Shaping a nanobody against a RelE/ParE family toxin

A phenylalanine on a strand is the lone aromatic residue in a largely helical site, where aliphatic side chains sit beside lysines. The site belongs to our target, a RelE/ParE family toxin from a type II toxin-antitoxin system.

Target sequence: MTCGIIFSDRALKQLKKTGKNVQKRIISTLERIKIRPHAHVTKLVGDPGYRLQVGDYRVILDIDEGDLVILVIKTGHRKKIYK

Starting nanobody: QVKLEESGGGLVQAGGSLRLSCAASGSVSSIFSMGWFRQAPGKEREFVADITIQIGIIYYADSVKGRFTIYRDNYKNTVYLQMNSLKPEDTAVYYCNAEGLYSPDNYWGQGTQVTVSS

Backbone model:
Amino acid sequence: MTCGIIFSDRALKQLKKTGKNVQKRIISTLERIKIRPHAHVTKLVGDPGYRLQVGDYRVILDIDEGDLVILVIKTGHRKKIYK
Amino acid sequence: QVKLEESGGGLVQAGGSLRLSCAASGSVSSIFSMGWFRQAPGKEREFVADITIQIGIIYYADSVKGRFTIYRDNYKNTVYLQMNSLKPEDTAVYYCNAEGLYSPDNYWGQGTQVTVSS
């Protein structure tokens, strides 16, 4: 039984707005970590679920019976002036 | 190591239809996108359409939008290009292409000739 990756409709729409290079990076990262997802994700504070940082993007997800359920993909990009 | 096999090309009258097929074999789990490029005599190879395998995002060249449809068979690692309302300008060798998920590698089929007579 292989771990699956399931994209919500919201996450798909958000991913479609990115370029192919961003899509490849997010998808390849998810494929690599799905074997041991808890070693790579951070538990959210105050909300259910987990966060995974991929470059300038934050991926909000649940882990459900070994499957990664991708809920939101949003830029966590900080402009240089905000760091 | 990905191998691509195209089929479905041929000669058709303007306004006609053809369906191209591309079957992938080998390391198919490492494919990010599959699609089609074409090259007419004396012209550069140009993008036609592709689909991202994991998420199903589809892109078309403007010249084929509304006439061509790309889709895949979930069970056979096969991508199809349904070409409707064909024009003489669509005459070209059509190449299947796959882009790797983990690297910039691209894989190409041998090409299939599509000829649209006026």
């Amino acid at each position: 039984m292989t771990c699956g990756i399931i994209f919500s409709d919201r996450a798909l729409k958000q991913l479609k707005k990115t370029g192919k290079n961003v899509q490849k990076r997010i998808i390849s990262t998810l494929e690599r970590i799905k074997i041991r997802p808890h070693a790579h994700v951070t538990k959210l504070v105050g909300d259910p679920g987990y966060r995974l940082q991929v470059g300038d993007y934050r991926v909000i997800l649940d882990i459900d019976e070994g499957d990664l359920v991708i809920l939101v993909i949003k830029t966590g990009h900080r402009k240089k002036i905000y760091k | 190591q990905v191998k691509l096999e195209e089929s479905g090309g041929g000669l058709v009258q303007a306004g006609g239809s053809l369906r191209l097929s591309c079957a992938a074999s080998g390391s198919v789990s490492s494919i990010f996108s599959m699609g089609w490029f074409r090259q007419a005599p004396g012209k550069e190879r140009e993008f036609v359409a592709d689909i991202t395998i994991q998420i199903g995002i589809i892109y078309y060249a403007d010249s084929v939008k509304g006439r061509f449809t790309i889709y895949r068979d979930n069970y056979k690692n096969t991508v199809y290009l349904q070409m409707n309302s064909l024009k003489p300008e669509d005459t070209a060798v059509y190449y299947c292409n796959a882009e790797g998920l983990y690297s910039p590698d691209n894989y190409w089929g041998q090409g299939t000739q599509v000829t649209v007579s006026s």

Every structure and binding effect here is computed, not measured. Numbering runs sequentially along each chain, without an antibody scheme. Each round mutates the nanobody's parent sequence, meaning the best design so far.

1. Are I to L at position 55 and Y to F at position 102 likely to make the binder stickier? Prediction: yes, likely stickier. In CDR2, leucine occupies the same largely hydrophobic patch as isoleucine, formed by target F7, L12, L15, Q23 and I27. In CDR3, the ring sheds its hydroxyl and still lies against target S28, E31 and R32. These unchanged contacts cannot tell us which mutation helps. Both carry forward.

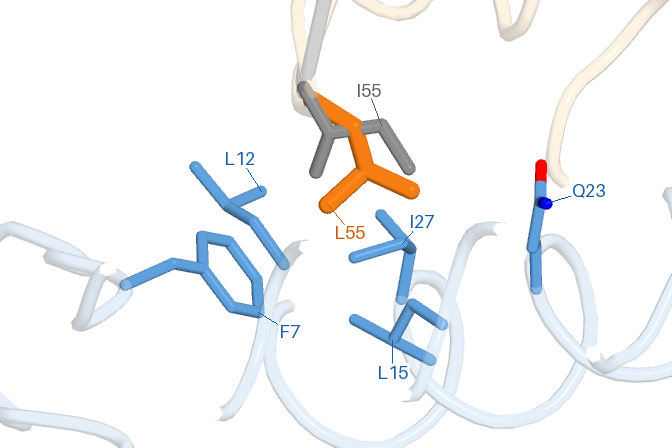
I to L at position 55 beside target F7, L12, L15, Q23 and I27, with the old side chain gray, the new one orange and target residues blue. Throughout, dashed lines are the polar contacts of just the one model drawn; only those that persist from model to model count as bonds in the text.

2. Is there any binding benefit from T to V at position 52? Prediction: yes, a computed benefit. This CDR2 threonine only grazes target K20 and Q23, and valine also brushes I27. Elsewhere, binder F32 reaches target I27, and binder Q54 gains a hydrogen bond to target E31. A methyl may suit this nonpolar neighborhood better than a hydroxyl. V52 joins the parent sequence.

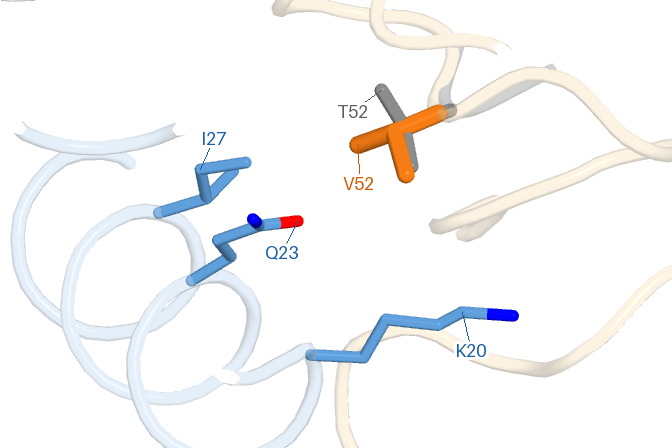
T to V at position 52, with target K20, Q23 and I27.

3. With S to T at position 103 and P to D at position 104, does the binder hold on as well as before? Prediction: yes, about as well. Residue 103 keeps its backbone hydrogen bond to target K24, and aspartate turns proline's glancing contact with that lysine into a salt bridge. However, binder Q54 loses its bond to target E31, so the changes may cancel. The parent sequence stays.

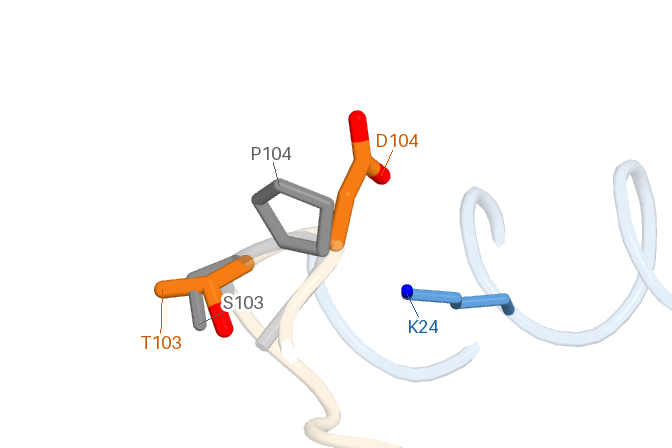
S to T at position 103 and P to D at position 104, with target K24.

4. How would L to Y at position 101 change the interaction? Prediction: it would weaken it. The parent's leucine rests on target I27, S28 and E31, whereas tyrosine meets K24 and I27. Its CDR3 neighbor F102 loses its packing against target S28, E31 and R32, suggesting that the bulkier side chain unseats the loop. L101 remains.

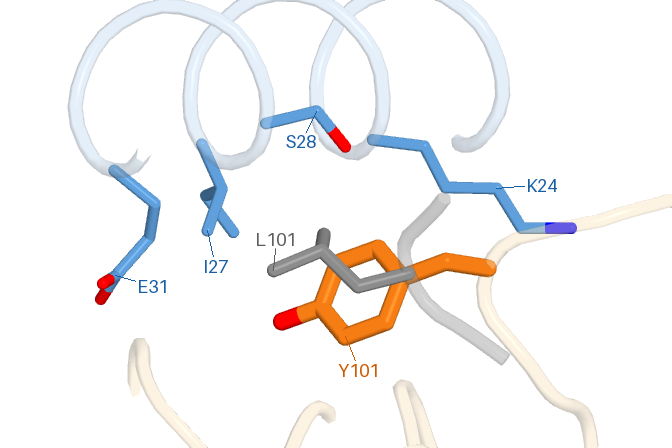
L to Y at position 101, with target K24, I27, S28 and E31.

5. Should we consider D to P at position 50 with Y to F at position 59 a downgrade? Prediction: yes, a downgrade. Proline gives up the salt bridge to target K20, although binder E99 forms one instead. Phenylalanine still leans on K20 but lacks the hydroxyl to bond with target Q23. Either polar loss in CDR2 could be responsible, and neither mutation is kept.

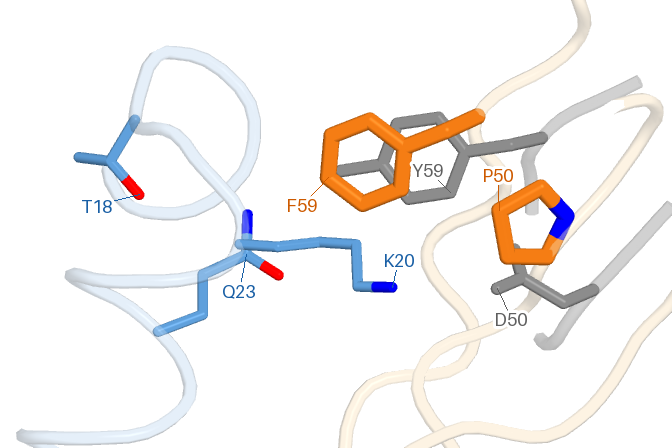
D to P at position 50 and Y to F at position 59, with target T18, K20 and Q23.

6. Are Y to F at position 59 and L to F at position 101 likely to give a stickier binder? Prediction: no, likely far less sticky. The hydrogen bond to target Q23 disappears again. F101 keeps target I27 and S28 but loses E31, while binder F102 comes away from target S28 and E31. This echoes the disturbance in round 4, though we cannot divide the cost between the mutations. Both are dropped.

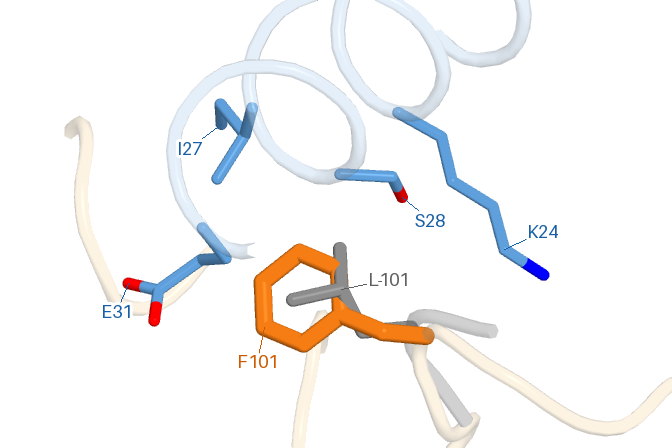
L to F at position 101, with target K24, I27, S28 and E31.

7. Does any benefit come from L to I at position 55? Prediction: no appreciable benefit or harm. The original isoleucine covers the same patch as leucine, although binder F32 loses target I27 and binder Q54 loses its bond to target E31. Either isomer seems to fit, which hints that F102 supplies the gain in round 1. The parent sequence keeps leucine.

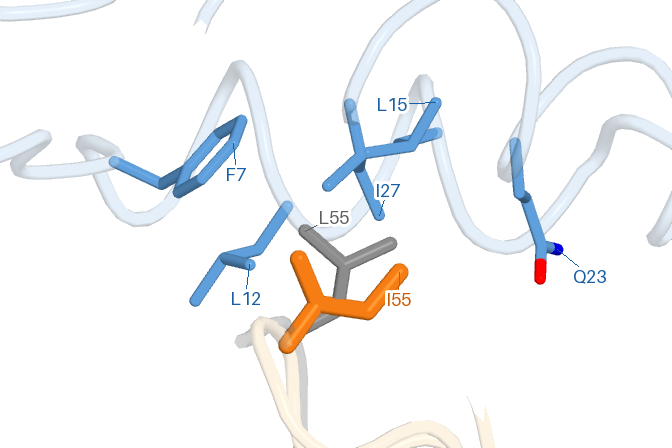
L to I at position 55, with target F7, L12, L15, Q23 and I27.

8. Given L to I at position 55 and F to D at position 102, does the binder still hold on as well? Prediction: no, it holds on far less well. Isoleucine retains the patch except for target Q23. Aspartate hydrogen bonds to target S28 but forfeits the ring's packing across S28, E31 and R32. Since isoleucine alone is about neutral, aspartate is the likely cause, perhaps because it covers less surface and brings negative charge near target E31. Neither carries forward.

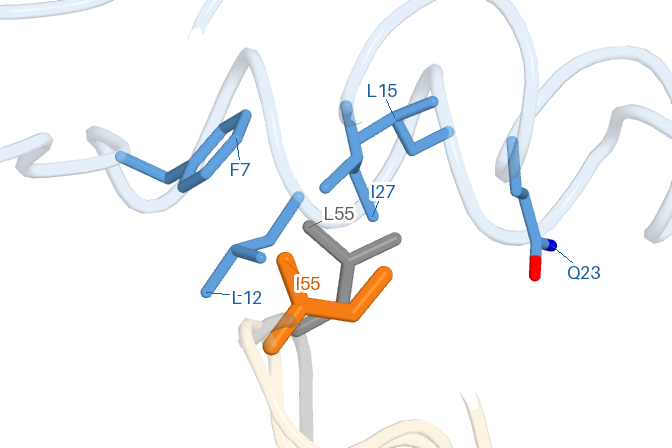
L to I at position 55, shown among target F7, L12, L15, Q23 and I27.

9. What would F to Y at position 32 do to the interaction? Prediction: it would weaken it. The CDR1 ring still spans target K20, Q23, K24 and I27, and adds a hydrogen bond to Q23. But target K20 loses its salt bridge with binder D50 and its packing with binder Y59, pairing with binder E99 instead. The added bond apparently does not repay that rearrangement, and F32 stays.

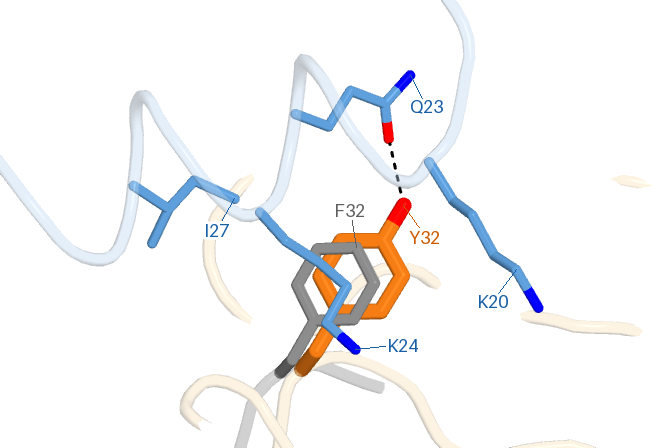
F to Y at position 32, with target K20, Q23, K24 and I27.

10. Is L to A at position 101 a downgrade from the parent sequence? Prediction: yes, a large one. Where leucine presses against target I27, S28 and E31, alanine merely skims K24 and S28. Binder Q54 also slips off target I27. Together with round 4, this suggests a space that a methyl underfills and a ring fits poorly. Leucine is retained.

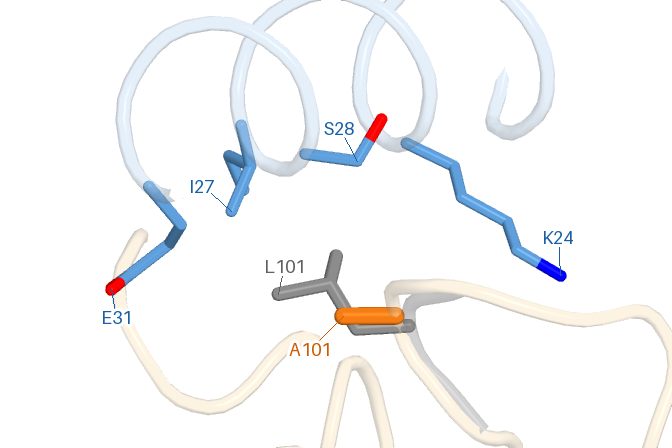
L to A at position 101, with target K24, I27, S28 and E31.

11. Is L to F at position 55 likely to make the nanobody stickier? Prediction: no, likely much less sticky. Phenylalanine meets target F7, L12, L15, Q23 and I27 just as leucine does, so the contacts do not explain the drop. Perhaps a broad, rigid ring is the wrong shape for this patch. The parent sequence stands.

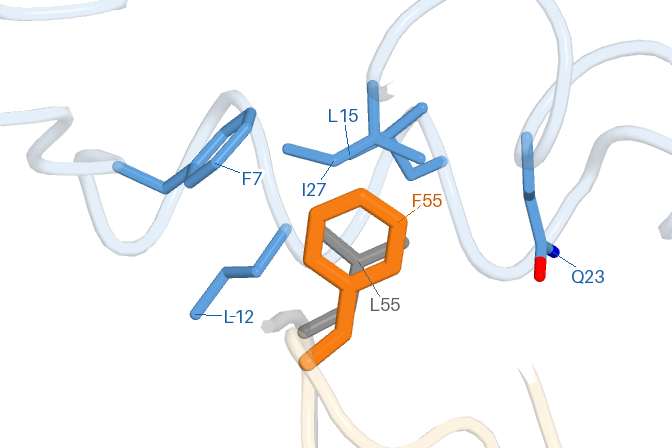
L to F at position 55, with target F7, L12, L15, Q23 and I27.

12. Does binding benefit from Y to L at position 59? Prediction: no, it is an expected liability. Tyrosine lies along target K20 and hydrogen bonds to Q23, while leucine finds no lasting contact. A new salt bridge from binder E99 to target K20 does not make up the difference. Tyrosine's reach and polar tip probably matter here, and it stays.

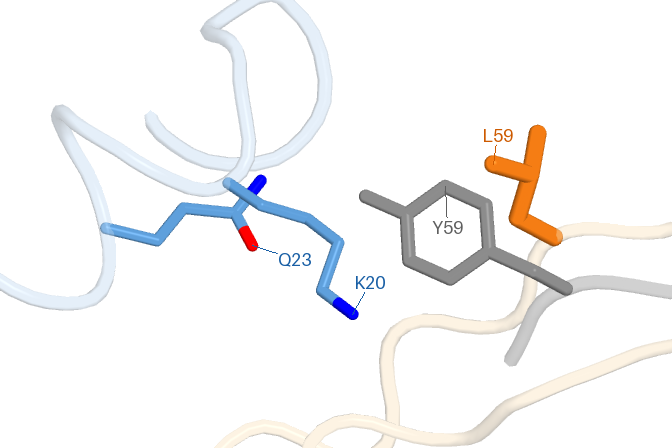
Y to L at position 59, with target K20 and Q23.

13. After L to Q at position 101 and F to T at position 102, is the hold as good as before? Prediction: no, the binder holds on less well. The packing along target I27, S28, E31 and R32 gives way, as glutamine only brushes target K24 and threonine makes no stable contact. New hydrogen bonds from binder S33 to target K20, and from binder I58 and Y59 to target K16, may cushion the loss. Both mutations are discarded.

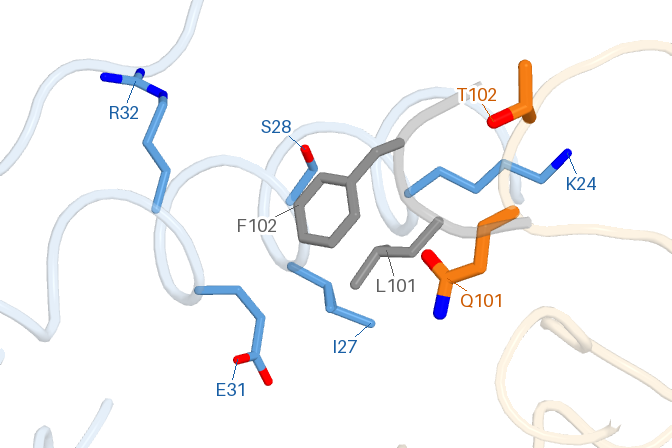
L to Q at position 101 and F to T at position 102, with target K24, I27, S28, E31 and R32.

14. How would I to P at position 58 alter the interaction? Prediction: it would strengthen it. Neither residue touches the target consistently, so contacts offer no explanation. Proline restricts the backbone and might steady its CDR2 neighbors, I57 against target K16 and Y59 against target K20. P58 enters the parent sequence.

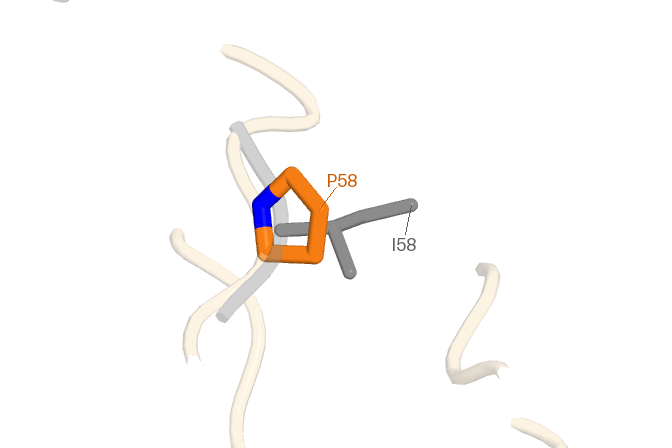
I to P at position 58, with no target residue near enough to draw.

15. Should L to G at position 55 with Y to P at position 59 count as a downgrade? Prediction: yes, a severe one. The variant cannot be placed reliably on the target, so its contacts are unknown. Glycine removes the side chain from the patch around target F7, and proline lacks the ring and hydroxyl that meet target K20 and Q23. Both losses may contribute, and neither mutation survives.

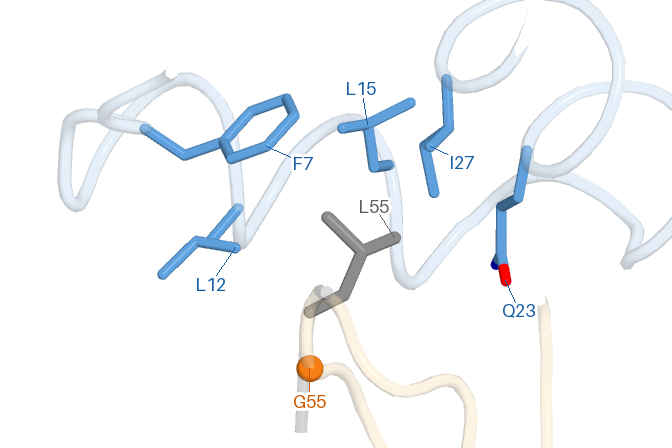
L to G at position 55, overlaid on the parent's pose, with target F7, L12, L15, Q23 and I27.

16. Are D to N at position 50 and L to T at position 55 likely to add stickiness? Prediction: no, the binder is likely less sticky. Asparagine replaces the salt bridge to target K20 with a hydrogen bond. The smaller, polar threonine keeps target F7 and L12 but loses L15, Q23 and I27. Lost charge, lost packing or both could account for this, and the parent sequence is unchanged.

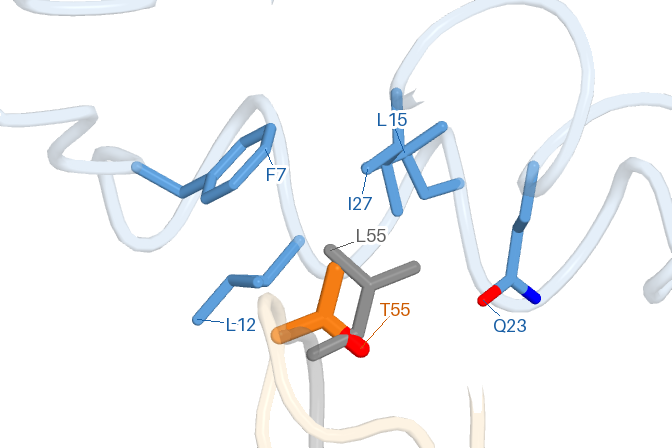
L to T at position 55, with target F7, L12, L15, Q23 and I27.

The best design comes from round 14 and carries V52, L55, P58 and F102. It is predicted to bind far better than the starting nanobody, with moderate confidence in the modelled interface.

Final sequence: QVKLEESGGGLVQAGGSLRLSCAASGSVSSIFSMGWFRQAPGKEREFVADIVIQLGIPYYADSVKGRFTIYRDNYKNTVYLQMNSLKPEDTAVYYCNAEGLFSPDNYWGQGTQVTVSS

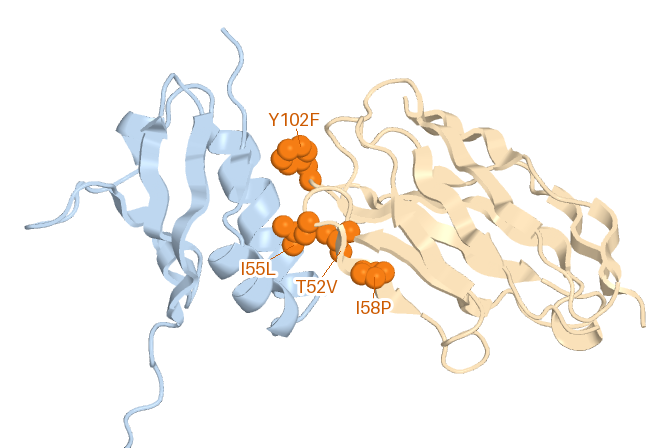
The whole final complex, with the target pale blue, the binder pale orange and side chains that differ from the start as orange spheres.

So what does this target want from a binder? The predictions favor nonpolar side chains of matching size: leucine or isoleucine at position 55 for the patch around target F7, leucine at 101 against target I27 and S28, and phenylalanine at 102 across target S28, E31 and R32. Around target K20 and Q23, they favor keeping binder F32, D50 and Y59, while binder E99 and the CDR3 backbone engage target K24. Valine at 52 and proline at 58 help in the models despite little or no direct contact.

The predictions argue against aromatic rings at 55 or 101, alanine at 101, aspartate at 102 and leucine at 59. They also caution that an added polar contact need not help: tyrosine at 32 and the variant with aspartate at 104 each gain one, lose contact elsewhere, and bring no expected improvement in binding.